User: The target is prophage CP4-57 regulatory protein (AlpA) from Bradyrhizobium: MKSAKFLGFSELRGRGIPLGRRQLDRLEAAGKFPRRVHISERRVGWVAEEIEAHVADKVANRCARIGST

The starting antibody Fv, numbered sequentially along each chain, is: VH: EVQLVESGGGLVQPGGSLRLSCVASGLTSSSNHMSWVRQAPGKGLEWVSAIYGRGSYTYYSDSVKGRFTISRDSSMNTLYLQMDSLRVEDTAVYFCARDDRRDGSRSYSPLGDFAYWGQGTLVTVSS VL: QSVVTQPPSVSAAPGQKVTISCSGGSFFAGSFYLSWYQQLPGTAPKLLIYDRKKRPSGIPDRFSGSKSGTSATLDITGLQTGDEADYYCGTPDISLLSYVFGGGTKLTVL

Computed backbone of the complex, before any changes:
């Protein structure tokens, strides 16, 4: 199995993040999701271990409802 | 406004330990990186360590890996650097730094950039 | 060990233009990111330029940056005596997930 250092958008669902692009953009702008980085001139993605830490933090906190108004 | 204030520097013998603190005021989100950057007297800047979010993932330069531990408290307002097995070459001013979460940008530097800096705290390792 | 090189010093008269260079190997060429920092005597560094050429709020446009391949530059026009400082470039090493500063350049305004 490949251990990628960086993840693209399509790889997020397999890491427990089934969010669409617009939802990710909003969460990143709000400081609630790891920031995407330029891996190279043309390629952007996320640091895989930051995504893993983000997922682990969500599980530990058991945040069932967010932004309930 | 973002302010960073370091403390805990001092004189220590080789092989000794110190713990540095950096108290941040202003909003710090779970996706900001905070870093330690050091500067030996008369020398340039050297990145030491960074921490992401609530501390689930940490980064170290090879020069300190295994000897230094970066952490932060549960409030995310205080950053720590535990320095063990100190060497003479660890003598430096240690700065705390934080990246900036700039609105509208979808791509940021890995480990952040160093948009905010504290005043620094001096660590002297000498017999 | 990833290395970023800068000239140790540059000088120019008030009102003139100065260019400070910053260079590295393949890790530097592969990095999208490049920042510049100003360190006035006795003070902490200050971010001047991020993302190669962008200025934070409060940084005047007489400071400008660029990066191409293995080289980057900081241009300072309309030099003032208050610009006398040490200048550092910095970039992440993407493959190591570490950060590398250049050795620094002392600017003297004569």
């Amino acid at each position: 199995m490949k251990s990628a250092k960086f993840l693209g958008f399509s790889e997020l669902r397999g890491r427990g993040i089934p969010l669409g692009r617009r939802q990710l953009d909003r969460l990143e702008a709000a400081g609630k999701f790891p920031r995407r980085v330029h891996i190279s001139e043309r390629r952007v993605g996320w640091v895989a271990e930051e995504i893993e830490a983000h997922v682990a933090d969500k599980v530990a906190n058991r945040c069932a409802r967010i932004g309930s108004t | 406004e973002v302010q960073l204030v370091e403390s805990g520097g001092g004189l220590v013998q080789p092989g000794g330990s110190l713990r540095l603190s950096c108290v941040a005021s202003g909003l710090t989100s779970s996706s900001n990186h905070m870093s330690w950057v050091r500067q030996a007297p008369g020398k340039g800047l050297e990145w030491v360590s960074a921490i992401y979010g609530r501390g689930s993932y940490t980064y170290y330069s090879d020069s300190v890996k295994g000897r230094f531990t970066i952490s932060r408290d549960s409030s995310m307002n205080t950053l720590y650097l535990q320095m063990d097995s100190l060497r003479v070459e660890d003598t430096a001013v240690y700065f705390c730094a934080r990246d900036d979460r700039r609105d509208g940008s979808r791509s940021y530097s890995p480990l952040g950039d160093f948009a905010y800096w504290g005043q620094g705290t001096l660590v002297t390792v000498s017999s | 060990q990833s290395v970023v090189t800068q000239p140790p010093s540059v000088s120019a008269a008030p009102g003139q233009k100065v260019t400070i260079s910053c260079s590295g190997g393949s890790f530097f060429a592969g990095s999208f990111y490049l920042s510049w920092y100003q360190q006035l005597p006795g003070t902490a560094p200050k971010l001047l330029i991020y993302d190669r050429k962008k200025r934070p709020s409060g940084i005047p446009d007489r400071f400008s940056g660029s990066k191409s391949g293995t080289s980057a530059t900081l241009d300072i026009t309309g030099l003032q005596t208050g610009d006398e400082a040490d200048y550092y470039c910095g970039t992440p090493d993407i493959s190591l997930l570490s950060y590398v500063f250049g050795g620094g350049t002392k600017l003297t305004v004569l």

All structures and binding outcomes here are computed predictions, not measurements.

Heavy Y108 rests against target R35 and shares a backbone hydrogen bond with R36. Does binding survive Y108F intact?

Expert: Yes, predicted binding is about the same, and the parent sequence stays. F108 still lies against R35, though the backbone bond goes. The hydroxyl seems dispensable.

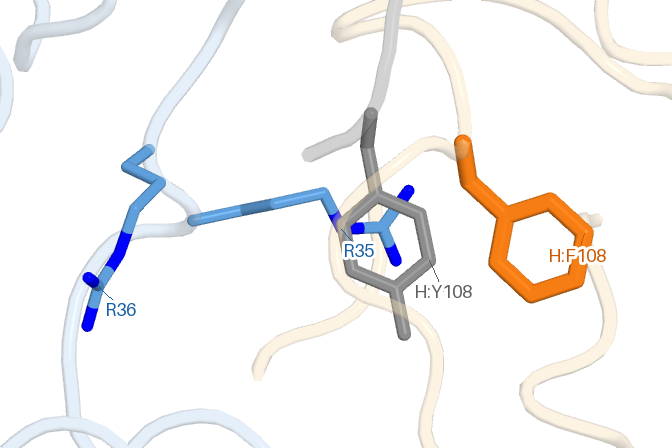
Heavy Y108F beside target R35 and R36, with the old side chain gray, the new one orange and target residues blue. These views use one predicted model apiece and draw its polar contacts as dashes; the text follows the consensus of the predictions, so the two can differ.

User: Heavy G55 has no steady contact with the target. Would the G55L mutant bind less well than the parent sequence?

Expert: No, it is predicted to bind better, and it becomes the parent sequence. L55 packs against target A53 and D57, while several hydrogen bonds shift elsewhere. Leucine probably covers a patch of helix that glycine, with no side chain, leaves bare.

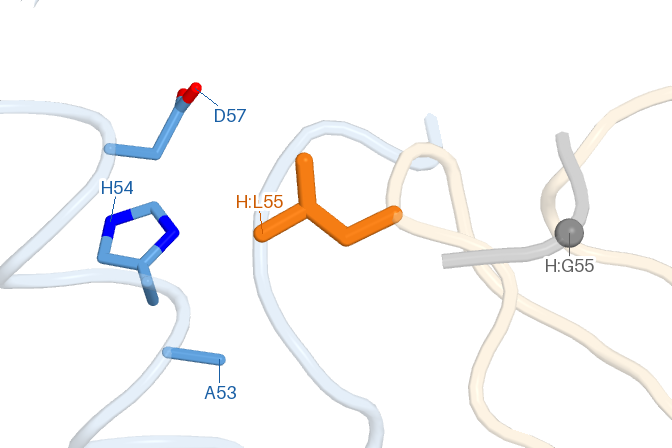
Heavy G55L near target A53, H54 and D57, with the old binder laid onto the new pose.

User: Light L96 sits against target M1. I'm curious whether L96Y leaves the target bound more firmly.

Expert: No, less firmly in the prediction, so leucine stays. Y96 lies against target S3 instead, and heavy S30 and S107 lose hydrogen bonds. Trading a hydrophobic partner for a small polar one may be the cost.

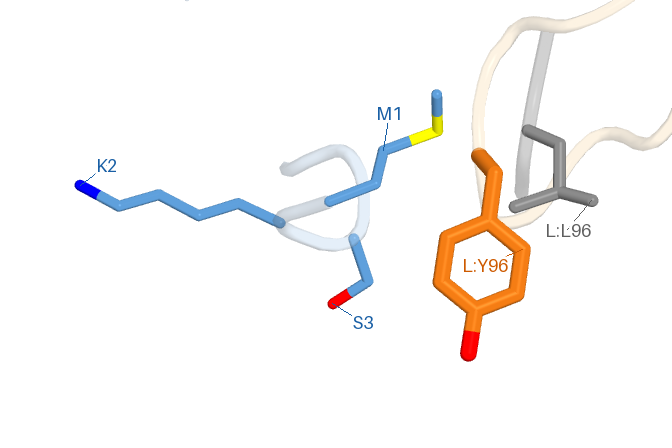
Light L96Y with target M1, K2 and S3.

User: Heavy Y59 hydrogen-bonds to target E50. Does binding hold up under Y59V?

Expert: No, predicted binding weakens sharply. V59 makes no lasting contact, and heavy S31 and Y52 lose contacts with target R35. Valine is short and has no hydroxyl, so it likely cannot replace tyrosine's link to the carboxylate.

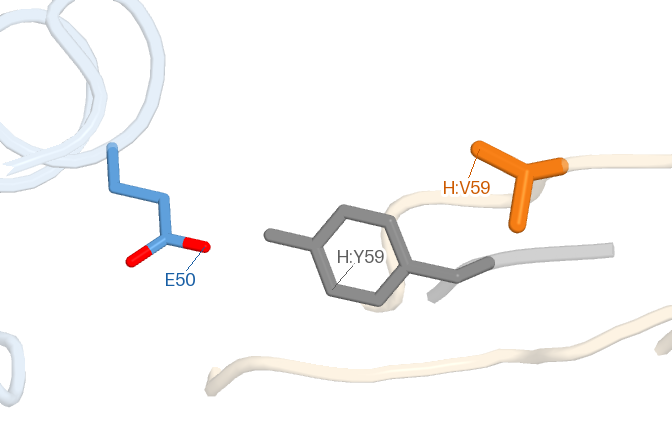
Heavy Y59V with target E50.

User: Light F32 packs against target H38 and E41. Would F32I bind less well than the parent sequence?

Expert: No, the model has it binding better, and F32I joins G55L in the parent sequence. I32 touches the same two residues, and light I94 gains contact with target V37. The smaller side chain may let the neighboring loop settle closer.

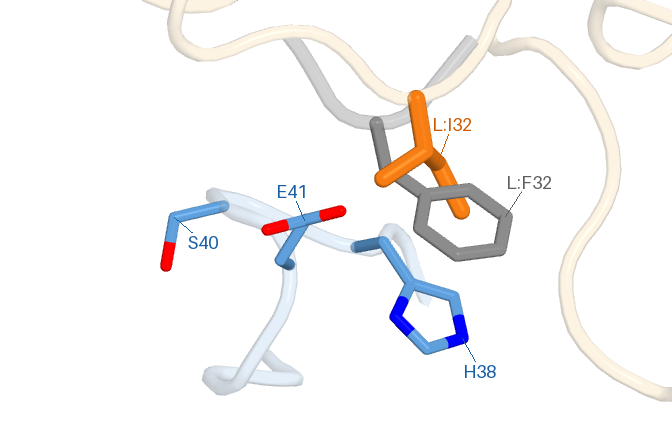
Light F32I with target H38, S40 and E41.

User: Light I94 now touches target F6 and V37. Does I94F leave the target held more firmly?

Expert: No, far less firmly by prediction, so isoleucine stays. F94 keeps both contacts and adds target I39, but heavy H33 loses its hydrogen bond to target R35, and heavy Y52 its bond to E50. The ring suits this hydrophobic patch chemically, but its shape may disturb how the heavy chain sits.

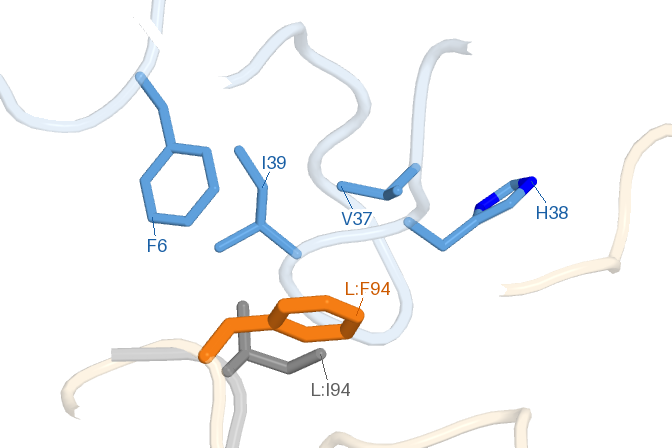
Light I94F with target F6, V37, H38 and I39.

User: Heavy Y52 packs against target R35 and E50, hydrogen-bonding to the backbone of R35 and to E50. Does binding survive Y52D?

Expert: No, it is predicted to weaken greatly, and the model cannot place the binder with confidence. There are no reliable new contacts to read, but losing the ring and putting a negative charge near E50 are both plausible causes.

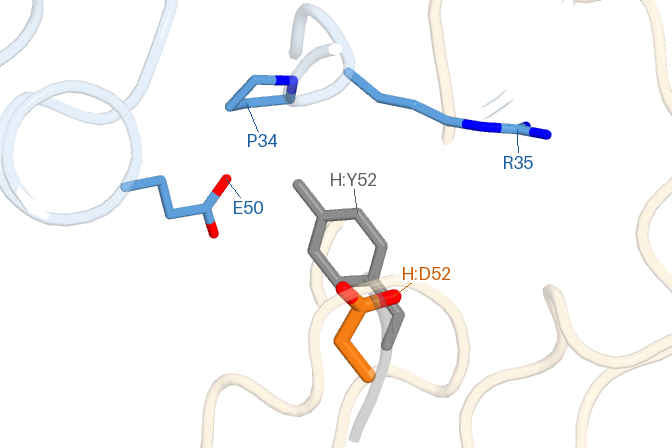
Heavy Y52D with target P34, R35 and E50.

User: Heavy R106 lies against target D25 and R36. Would the R106T mutant bind less well?

Expert: No, it is expected to bind about as well, and the parent sequence is unchanged. T106 only grazes target E28 and R36, which suggests that arginine's packing adds little in this pose.

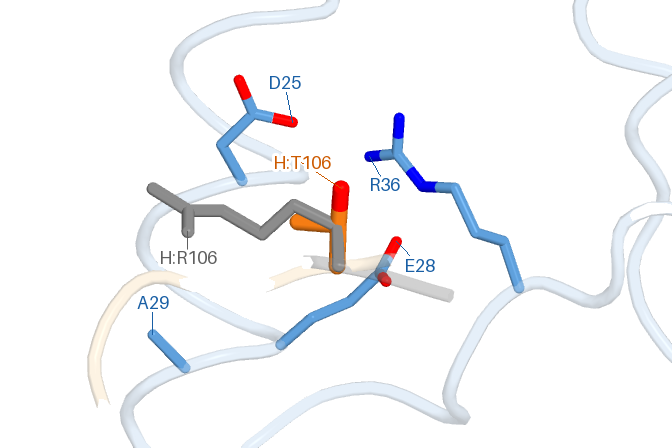
Heavy R106T with target D25, E28, A29 and R36.

User: Heavy Y52 contacts target R35 and E50, and light I94 contacts F6 and V37. I'm curious whether heavy Y52R + light I94L binds more firmly.

Expert: No, computed binding is weaker, and neither is kept. R52 forms a salt bridge with E50 but gives up R35, which also loses its bonds to heavy H33 and D99. L94 keeps its contacts and adds target I39. Loosening around R35 may be the problem, though the two substitutions cannot be judged separately.

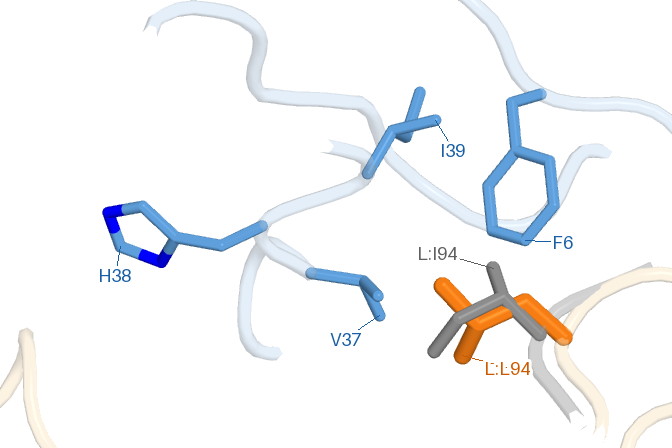
Light I94L with target F6, V37, H38 and I39.

User: Heavy Y57 packs against target P34 and E50. Does binding come through Y57R intact?

Expert: No, it weakens in the prediction. R57 forms a salt bridge with target E49 and leaves both former partners. An exposed charge pair, competing with water, probably does not repay the loss of a ring against proline.

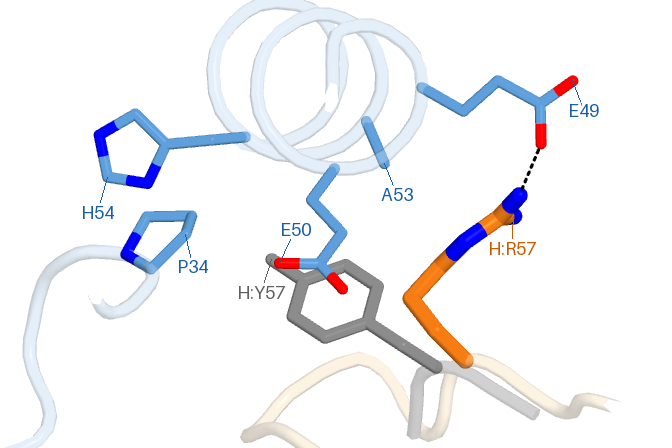
Heavy Y57R with target P34, E49, E50, A53 and H54.

User: Heavy S107 touches target R36 and H38 and hydrogen-bonds to their backbones. Would S107T bind less well than the parent sequence?

Expert: No, about as well in the model, and serine stays. T107 keeps only the packing against H38, so those hydrogen bonds seem not to be essential.

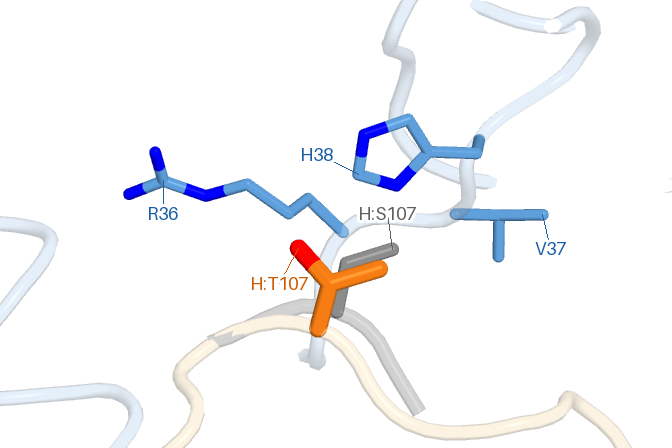
Heavy S107T with target R36, V37 and H38.

User: Light R52 only brushes target E41. Is the target bound more firmly with light R52I?

Expert: No, predicted binding is less firm, so arginine stays. I52 has no steady target contact. So faint a contact hardly explains the drop, but a positive charge may attract E41 even without close packing.

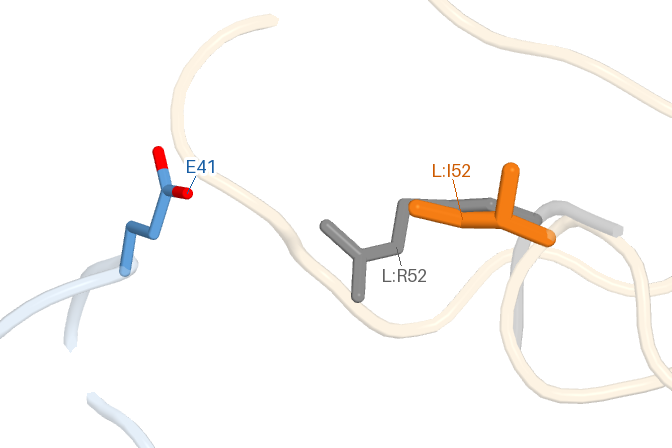
Light R52I with target E41.

User: Heavy D99 forms a salt bridge with target R35, and light S95 shares a backbone hydrogen bond with target A4. Does binding survive heavy D99F + light S95G?

Expert: No, the model has it weakening, and neither is carried forward. G95 keeps the backbone bond. F99 makes only glancing contact with R35, which also loses hydrogen bonds to heavy S31 and H33. Removing arginine's charge partner is the likelier cause, although a more flexible loop at G95 could contribute.

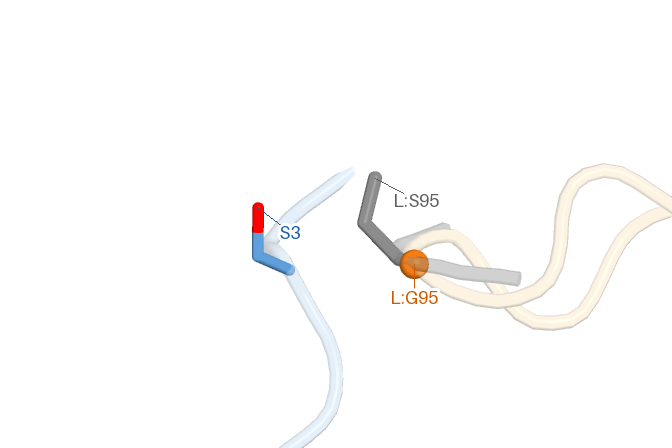
Light S95G with target S3.

User: Heavy Y57 rests on target P34 and E50, while heavy G104 has no steady contact. Would Y57F + G104D bind less well than the parent sequence?

Expert: No, it is predicted to bind better, and both enter the parent sequence. F57 keeps the same packing, and D104 makes no steady contact. Heavy R106 now packs against target H38 and forms a salt bridge with E41. D104 might reshape that loop, but neither substitution can be credited alone.

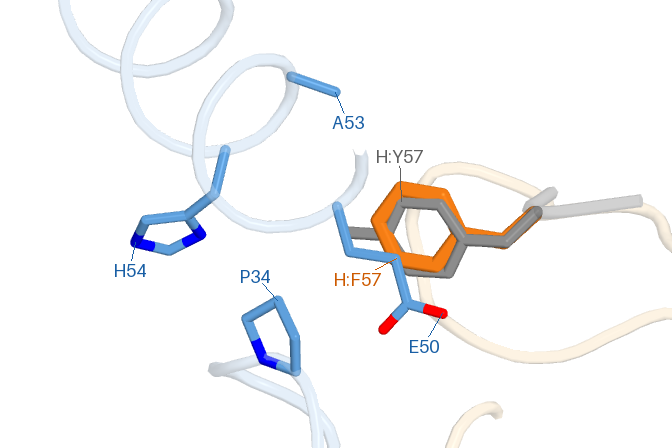
Heavy Y57F with target P34, E50, A53 and H54.

User: Heavy Y52 now packs against target R35 and hydrogen-bonds to its backbone. I'm curious whether Y52K leaves the target bound more firmly.

Expert: No, less firmly by prediction, so tyrosine stays. K52 makes a salt bridge with target E50 but lets go of R35, and heavy F57 shifts from target P34 to A53. Since aspartate also fares poorly, as does arginine in its paired mutant, this position probably needs tyrosine's fit against R35 more than either charge.

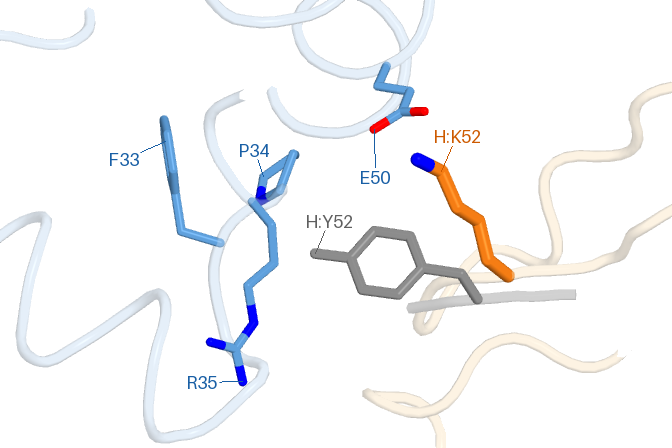
Heavy Y52K with target F33, P34, R35 and E50.

User: Which design is best overall, and what does this target want from a binder?

Expert: The best carries heavy G55L + Y57F + G104D and light F32I. It is predicted to bind far better than the start, with moderate confidence in the interface. Its sequence is: VH: EVQLVESGGGLVQPGGSLRLSCVASGLTSSSNHMSWVRQAPGKGLEWVSAIYGRLSFTYYSDSVKGRFTISRDSSMNTLYLQMDSLRVEDTAVYFCARDDRRDDSRSYSPLGDFAYWGQGTLVTVSS VL: QSVVTQPPSVSAAPGQKVTISCSGGSFFAGSIYLSWYQQLPGTAPKLLIYDRKKRPSGIPDRFSGSKSGTSATLDITGLQTGDEADYYCGTPDISLLSYVFGGGTKLTVL

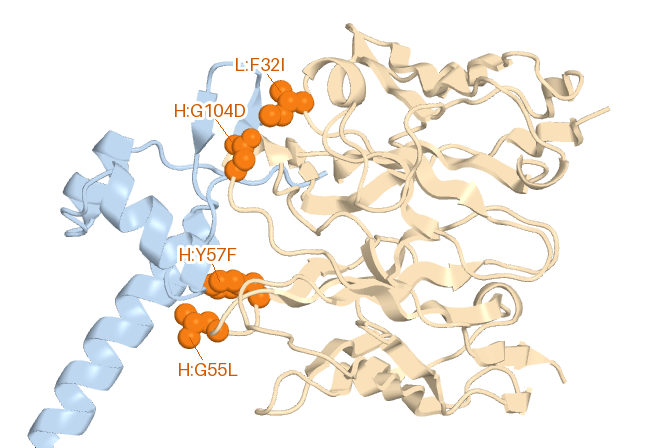
The whole final complex, with the target pale blue, the binder pale orange and side chains that differ from the start as orange spheres.

On the heavy chain, the predictions favor tyrosine at 52 against target R35, tyrosine at 59 bonded to E50, an aromatic ring at 57 over P34, and leucine at 55 on A53 and D57. Heavy D99 looks worth keeping, on the evidence of a paired mutant. Heavy 106, 107 and 108 tolerate the substitutions tried, although R106 is tested only before it pairs with target E41.

On the light chain, they favor aliphatic side chains over rings: isoleucine at 32 against target H38, isoleucine at 94 on F6 and V37, and leucine at 96 on M1. They also favor arginine at light 52, near target E41.

The predictions argue against trading the rings at heavy 52 and 57 for charges, even when a salt bridge forms, against shortening heavy Y59, and against bulky aromatics at light 94 and 96.